Designing a small helical binder for S-adenosylmethionine decarboxylase

A protein surface that mixes oily side chains with polar and charged ones poses a double problem: a binder must shield the first kind from water without stranding the second. The site here, on S-adenosylmethionine decarboxylase from Candidatus Saccharibacteria, is such a surface. All structures and outcomes below are computed, not measured.

Target: MKAERLQTMTFKITGGSTVCLNSRIVVQQALREIAWRVGLSAVRSVSHDYVPYGIGVALLLPEAHIAARTWPETGLAYVTMTTCQPVENEMISSLERVLGAAFVAEQVETGVVNL

Starting binder, 94 residues: MSVDLKYSFIGIYILYMAQVVLNSKSKELAELAKKQIKEAAKLGDEFLKKLKKAKSKEEREKVIEEAVEKLEKMNEIFEKKYEKVKKEEEKENS

In silico complex, binder last:
């Protein structure tokens, strides 16, 4: 039963491009790429453009989800993901590289919680 | 530090279009996606060259802004075509 074990991770992006972090397509596609890399495809997607700046995106996946919220004015974003299967450290590093490159960021930090 | 185009917002868009080419039942969408892969590849090359030449944070952000703007226009064209195709499929199924 995959649902009885969950891994949650949070990526903190700092020093990101204001333009990238305020672009709905850039944020949406970054999350779709993360889903693809962990072997999942979005079942449903919702997004919101905040005033005066900022993007929120949530993807519902089979037995998982990914969400992001950005603060372009400070170059900050958080991306969270919950999965039913553990993600290996090498994959976490790959996801960090995706997020860093997608947002042209100075740094991506990751925290992982296993419950 | 250099930007890895493969993981960039441009490279990610190219990957998305490649999935459309492989998986879409609509030939019209697949052909548009093929065209956009070529356009995004050219955009990526231009982006990297301009980014390497940028000497300030302001110049860097201007280069990024130009690239994002072009990608957003490409995506707008794709989304319009996608919605048109989706509406045609709904008519055929009703």
């Amino acid at each position: 039963m995959k649902a009885e074990r969950l891994q949650t991770m949070t990526f903190k992006i700092t020093g990101g491009s204001t333009v990238c972090l305020n672009s709905r397509i850039v944020v949406q596609q970054a999350l779709r790429e993360i889903a693809w890399r962990v072997g999942l495809s979005a079942v449903r997607s919702v997004s919101h453009d905040y005033v005066p700046y900022g993007i929120g995106v949530a993807l519902l996946l089979p037995e998982a989800h990914i969400a992001a919220r950005t603060w372009p004015e400070t170059g900050l974003a958080y991306v969270t993901m919950t999965t039913c299967q553990p993600v290996e450290n090498e994959m976490i590093s790959s996801l960090e590289r995706v997020l860093g490159a997608a947002f042209v960021a100075e740094q991506v930090e990751t925290g992982v919680v296993n419950l | 530090m250099s930007v890895d185009l493969k993981y960039s917002f441009i490279g990610i868009y190219i990957l998305y279009m490649a999935q459309v080419v492989l998986n879409s039942k609509s030939k019209e969408l697949a052909e548009l996606a093929k065209k956009q892969i070529k356009e995004a590849a050219k955009l990526g090359d231009e982006f990297l060259k301009k980014l390497k030449k940028a000497k300030s944070k302001e110049e860097r952000e201007k280069v990024i802004e130009e690239a994002v703007e072009k990608l957003e226009k490409m995506n707008e064209i794709f989304e319009k075509k996608y919605e048109k195709v989706k509406k045609e499929e709904e008519k055929e199924n009703s």

The binder meets the target with its opening loop and its first and third helices. Target residues are always labelled as such, and all others are the binder's. Each round edits the working design, meaning the best one so far.

Following Y7W/F9L/E72D, predicted binding is greatly reduced. In the working design, loop residue Y7 lies against target R37, R97 and V98, first-helix F9 nestles among target C20, V26 and V104, and third-helix E72 hydrogen-bonds to target S23. The variant cannot be placed reliably. Leucine may underfill the oily patch and aspartate may fall short of the serine, but neither effect is isolated. The edits are dropped.

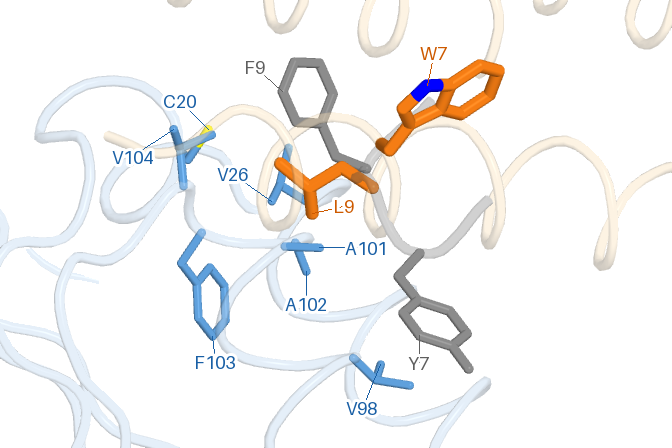
Y7W/F9L overlaid on the earlier pose near target C20, V26, V98 and V104, with old side chains gray, new ones orange and target residues blue. Throughout, dashed lines are the polar contacts of just the one model drawn; a bond that most other predictions lack is treated as absent in the text.

Here Y16K/I64R/V68T lowers predicted binding sharply and is set aside. Y16 in the first helix originally touches target Q29, while I64 and V68 in the third cover target S17, V19, V26 and V104. No dependable pose emerges, plausibly because charged arginine and polar threonine make poor partners for valines.

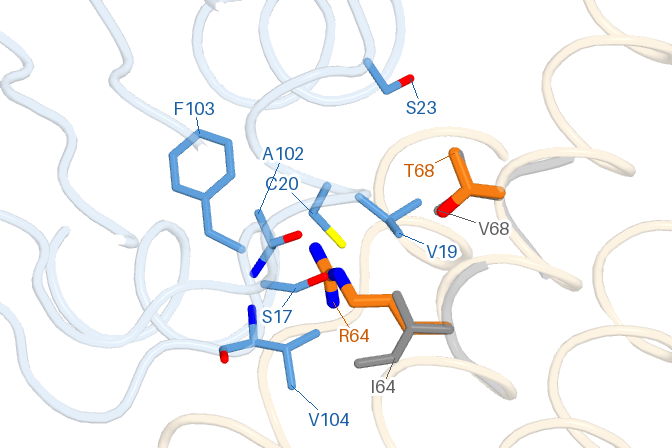
I64R/V68T overlaid on the earlier pose near target S17, V19 and V104.

Next comes I12L/Y16D/N75S, predicted to bind more loosely than the working design. First-helix residue 12 keeps target Q29 and E33 but trades target A102 for A30. D16 leaves target Q29 for a salt bridge, a pairing of opposite charges, with target R32. Third-helix S75 touches target I25 as asparagine did. The new bridge may not repay the altered packing, and the edits are discarded.

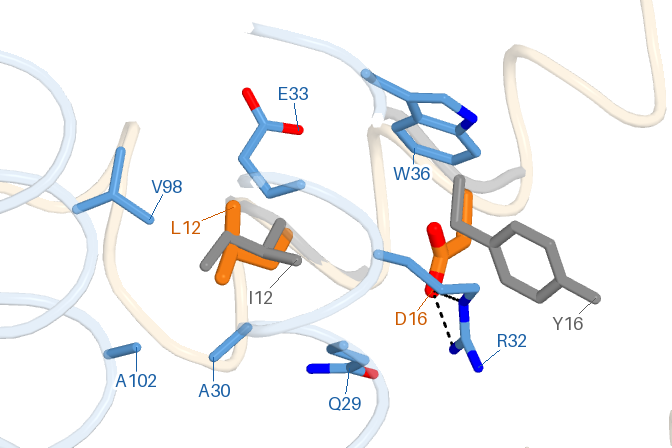
I12L/Y16D beside target Q29, A30, R32, E33 and A102.

What L15A/E65K/E72Y does to predicted binding is reduce it greatly. First-helix L15 only grazed target E33, and third-helix residue 65 keeps touching target V19. The clearest loss is at 72, where tyrosine retains neither the hydrogen bond to target S23 nor the contact with target I25. A rigid ring may suit this spot poorly. The working design stands.

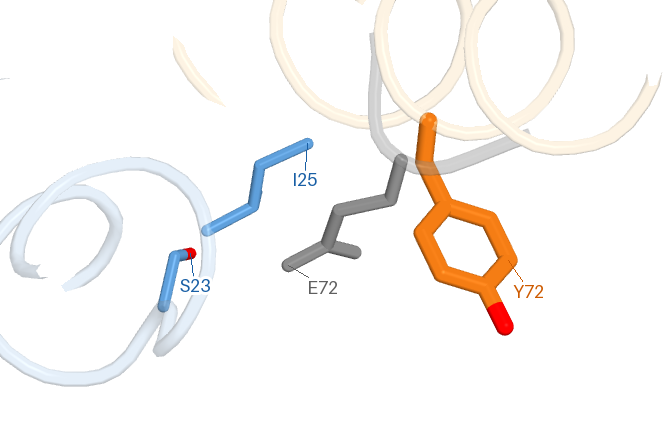
E72Y beside target S23 and I25.

A quick pass on S8V/L15F/E61L: it seems to hurt modelled binding badly. S8 and L15 had only glancing contacts, whereas third-helix E61 hydrogen-bonded to target S17, which a leucine side chain cannot do. Without a trustworthy pose, that explanation is tentative. Nothing is kept.

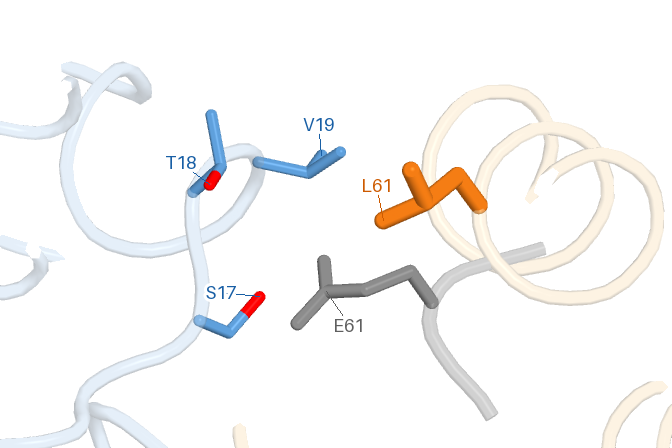
E61L beside target S17, T18 and V19.

Let's talk about F9Y/E61F/E79S. It hurts predicted binding severely and is rejected. Tyrosine brings a hydroxyl to the oily surroundings of F9, and phenylalanine removes the carboxylate that bonded to target S17. E79 merely brushed target R24. Either of the first two could matter, but the variant's placement is uncertain.

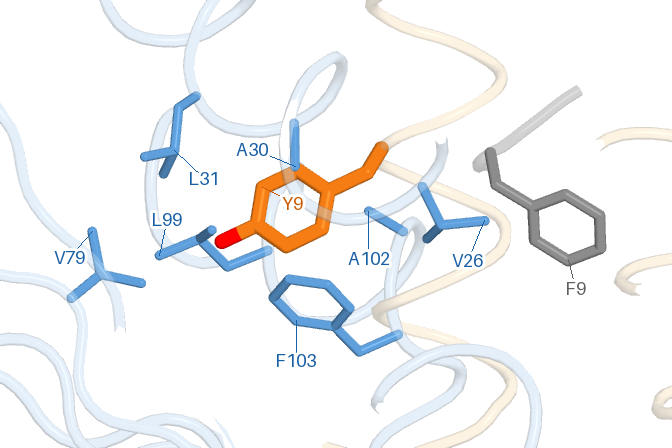
F9Y overlaid on the earlier pose near target V26, A30 and A102.

Following Y16H/Q19A/E61L, computed binding falls steeply. Smaller side chains replace Y16, against target Q29, and first-helix Q19, against target W36, while residue 61 again loses its polar end. Both helices may lose grip, though no reliable pose confirms it. The working design is unchanged.

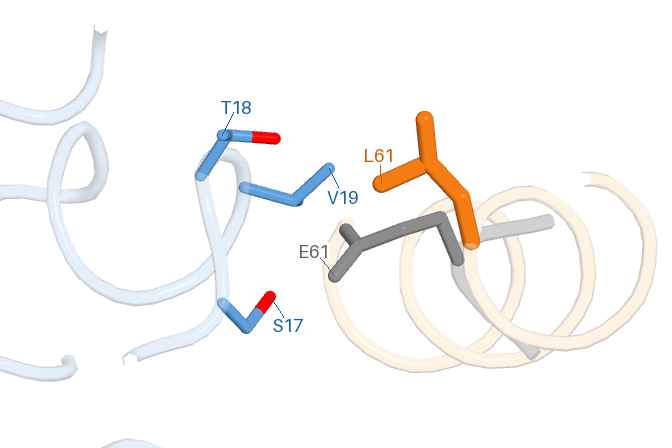
E61L with target S17, T18 and V19.

Here S8A/Y16W/I64V lowers expected binding greatly and is dropped. The edits look mild: a hydroxyl removed near target A101, a larger ring at target Q29, and one carbon fewer against target S17, V19 and V104. Yet the variant finds no convincing placement, which suggests a fit sensitive to shape.

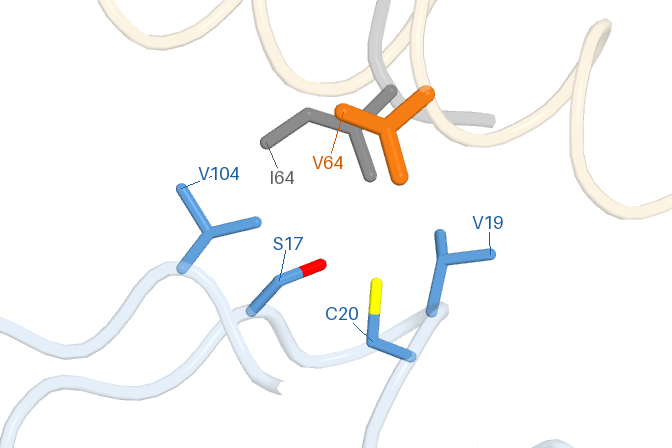
I64V beside target S17, V19, C20 and V104.

The next round evaluates Y7F/E65K/K86E, a looser binder by prediction. Without its hydroxyl, residue 7 only skims target R97 and A101. K65 still meets target V19, and residue 86 stays off the interface. I64 and V68 lose target V19 and V26 respectively, so slacker third-helix packing may contribute. These edits are left behind.

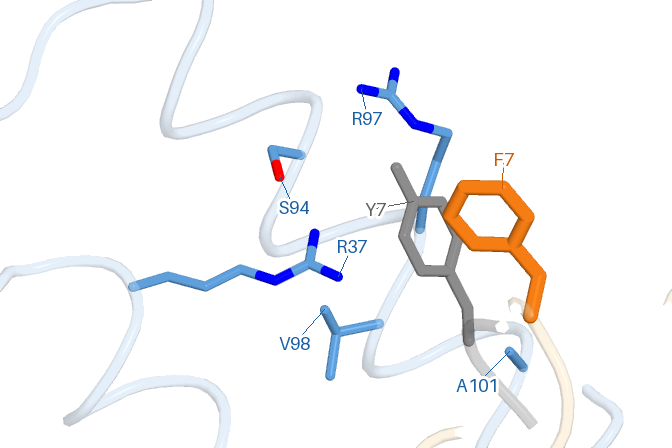
Y7F beside target R37, R97, V98 and A101.

What S2K/E28K/E69K does to predicted binding is improve it, and this becomes the working design. The edited positions, in the loop, second helix and third helix, make no lasting target contact before or after. Elsewhere, Y7 lets go, L5 settles against target R97 and A101, and the F9 backbone hydrogen-bonds to that of target A101. Added positive charge may act indirectly, but the contacts do not show how.

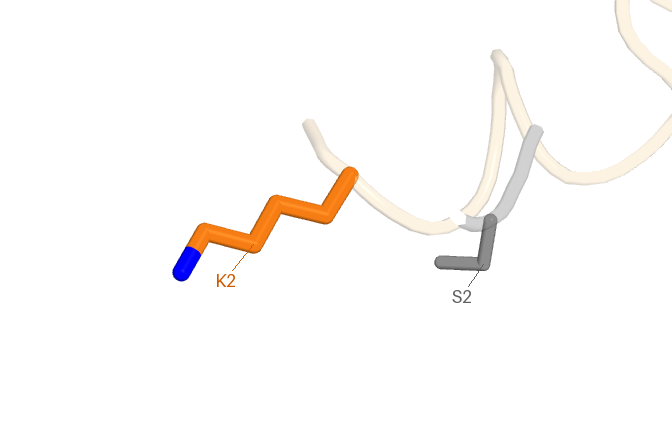
S2K with the old binder overlaid on the new pose and no target residue near enough to draw.

A quick pass on F9Y/Y13L/Q19L: it appears very harmful to predicted binding. F9 was seated among target C20, V26, A102 and V104, with Y13 against target I25 and Q19 against target W36. Burying a hydroxyl at 9 could be costly, but there is no reliable pose and the other edits may share the blame. None is retained.

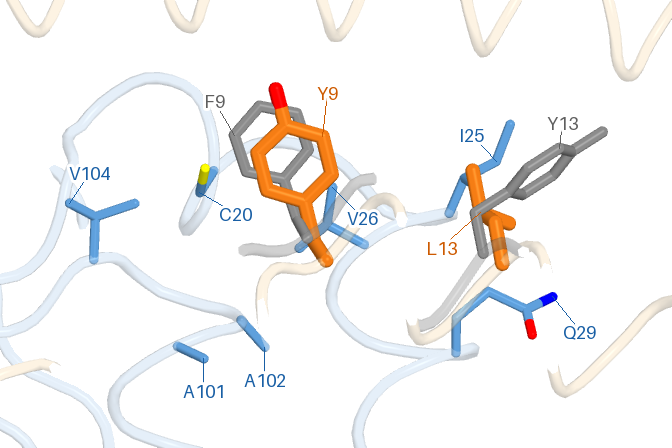
F9Y/Y13L beside target C20, I25, V26 and V104.

Consider G44L/I64A/K91E. It hurts modelled binding greatly and is discarded. Residues 44 and 91 stay clear of the target, though leucine at 44 could disturb the binder's second helix. I64 rested on target S17 and V104, whereas alanine hardly reaches the surface, and L5 also loses its hold. Lost hydrophobic packing is a reasonable reading.

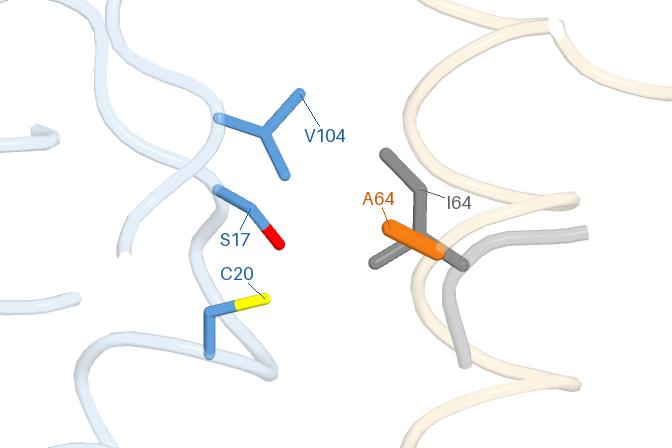
I64A beside target S17, C20 and V104.

Following E61H/I64A/E65N, predicted binding is much reduced. The binder shifts: H61 gives up the bond to target S17 for bonds to the backbone of target G15 and V104, N65 takes over target S17, and A64 touches target V104. In the loop, Y7 returns as L5 lets go. New hydrogen bonds apparently do not compensate for the rearrangement, so the working design stays.

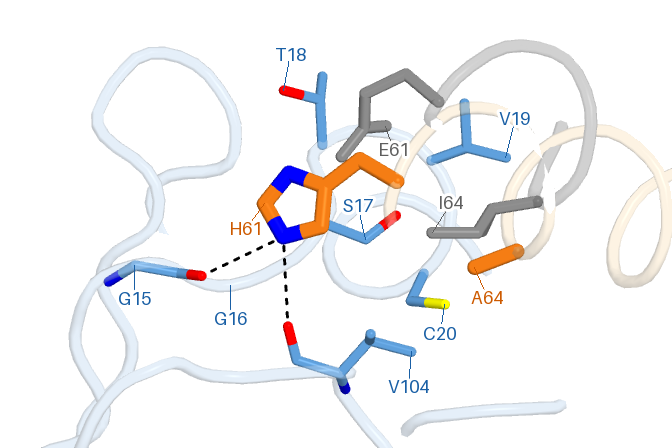
E61H/I64A beside target G15, G16, S17 and V104.

Here E61V/E65R/E72D lowers computed binding sharply and is set aside. R65 preserves the contact with target V19, but the hydrogen bonds from 61 to target S17 and from 72 to target S23 both vanish. Aspartate keeps glutamate's charge with one carbon fewer, suggesting that reach matters at 72.

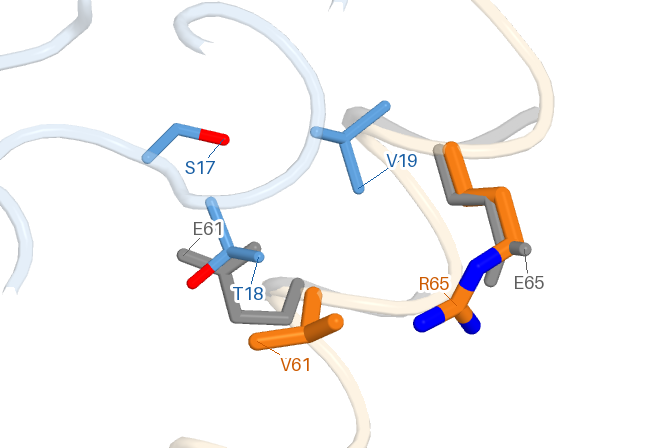
E61V/E65R beside target S17, T18 and V19.

Now it is D4Y/F9Y/E65S under evaluation, and it is predicted to bind far more loosely. Loop residue 4 loses a faint touch on target R37, and S65 still meets target V19. Y9 keeps phenylalanine's neighbours but loses the backbone bond to target A101, which S8 now engages. The contacts explain little, though a hydroxyl in oily surroundings would fit every F9Y round. The edits are dropped.

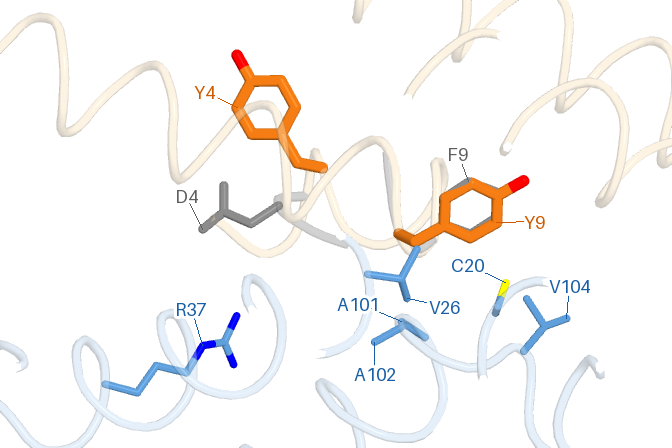
F9Y/D4Y beside target C20, V26, R37, A101 and V104.

What L15A/Q19R/L22A does to predicted binding is improve it, and these first-helix edits are carried forward. R19 still lies against target W36 and adds a salt bridge to target E33. Arginine suits this pairing, since it can rest on an aromatic ring while offering charge to a carboxylate. A15 withdraws from target E33, perhaps making room, and residue 22 remains out of contact. V3 also gains target E33, while S8 and E61 gain bonds to the target backbone. No single edit can claim the improvement.

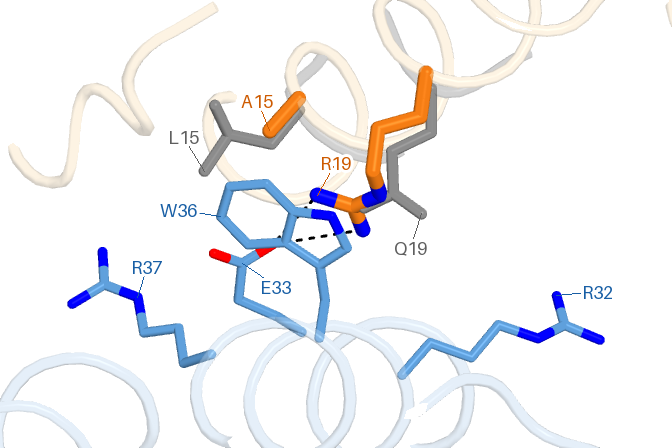
Q19R/L15A beside target R32, E33, W36 and R37.

A quick pass on V3N/A15V/N75H: it seems to hurt predicted binding and is not kept. Residue 15 still grazes target E33, and residue 75 still meets target I25. In the loop, however, N3 loses valine's contact with target E33 and S8 loses its bond to target A101, so the polar replacement may loosen that segment.

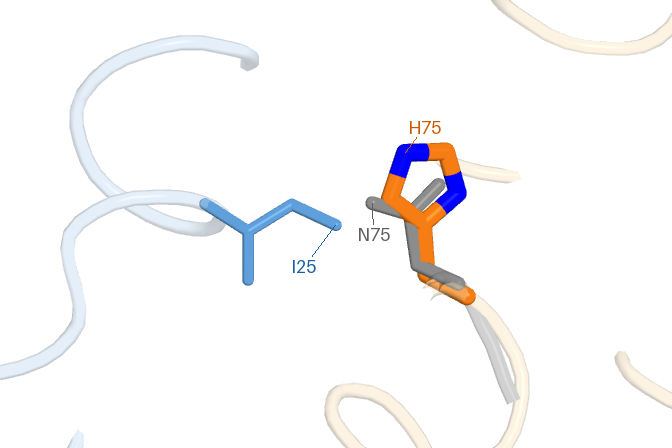
N75H beside target I25.

The best design overall combines S2K/E28K/E69K with L15A/Q19R/L22A. It is predicted to bind far better than the start, with a confidently modelled interface.

Final binder: MKVDLKYSFIGIYIAYMARVVANSKSKKLAELAKKQIKEAAKLGDEFLKKLKKAKSKEEREKVIEEAVKKLEKMNEIFEKKYEKVKKEEEKENS

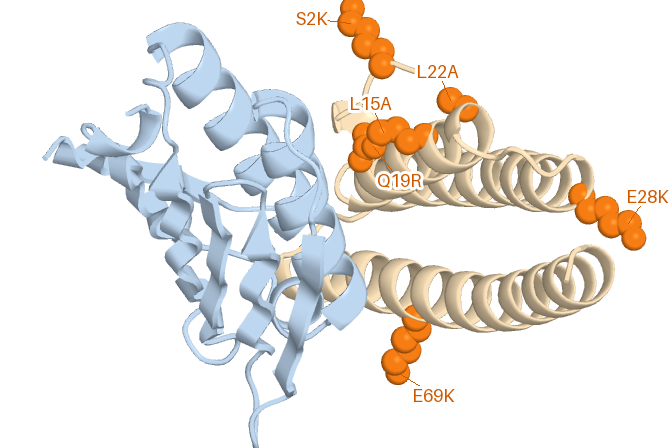
The final complex, with the target pale blue, the binder pale orange and side chains that differ from the start as orange spheres.

The predictions favor a hydrophobic centre: phenylalanine at binder position 9 against target C20, V26, A102 and V104, supported by I12, I64 and V68. Around it they favor glutamate at 61, for target S17 and the backbone of target T18 and V19, and at 72, for target S23. Arginine at 19 suits target E33 and W36, while Y13 and Y16 cover target I25, Q29 and R32. In the loop, nonpolar V3 and L5 supply packing, and S8 bonds to the backbone of target A101.

The disfavored variants put a hydroxyl on the ring at 9, shrink or charge 64, or replace either glutamate at 61 and 72. Because the edits always come in groups, these preferences are inferences, but together they favor adding polar contacts only where the central packing survives.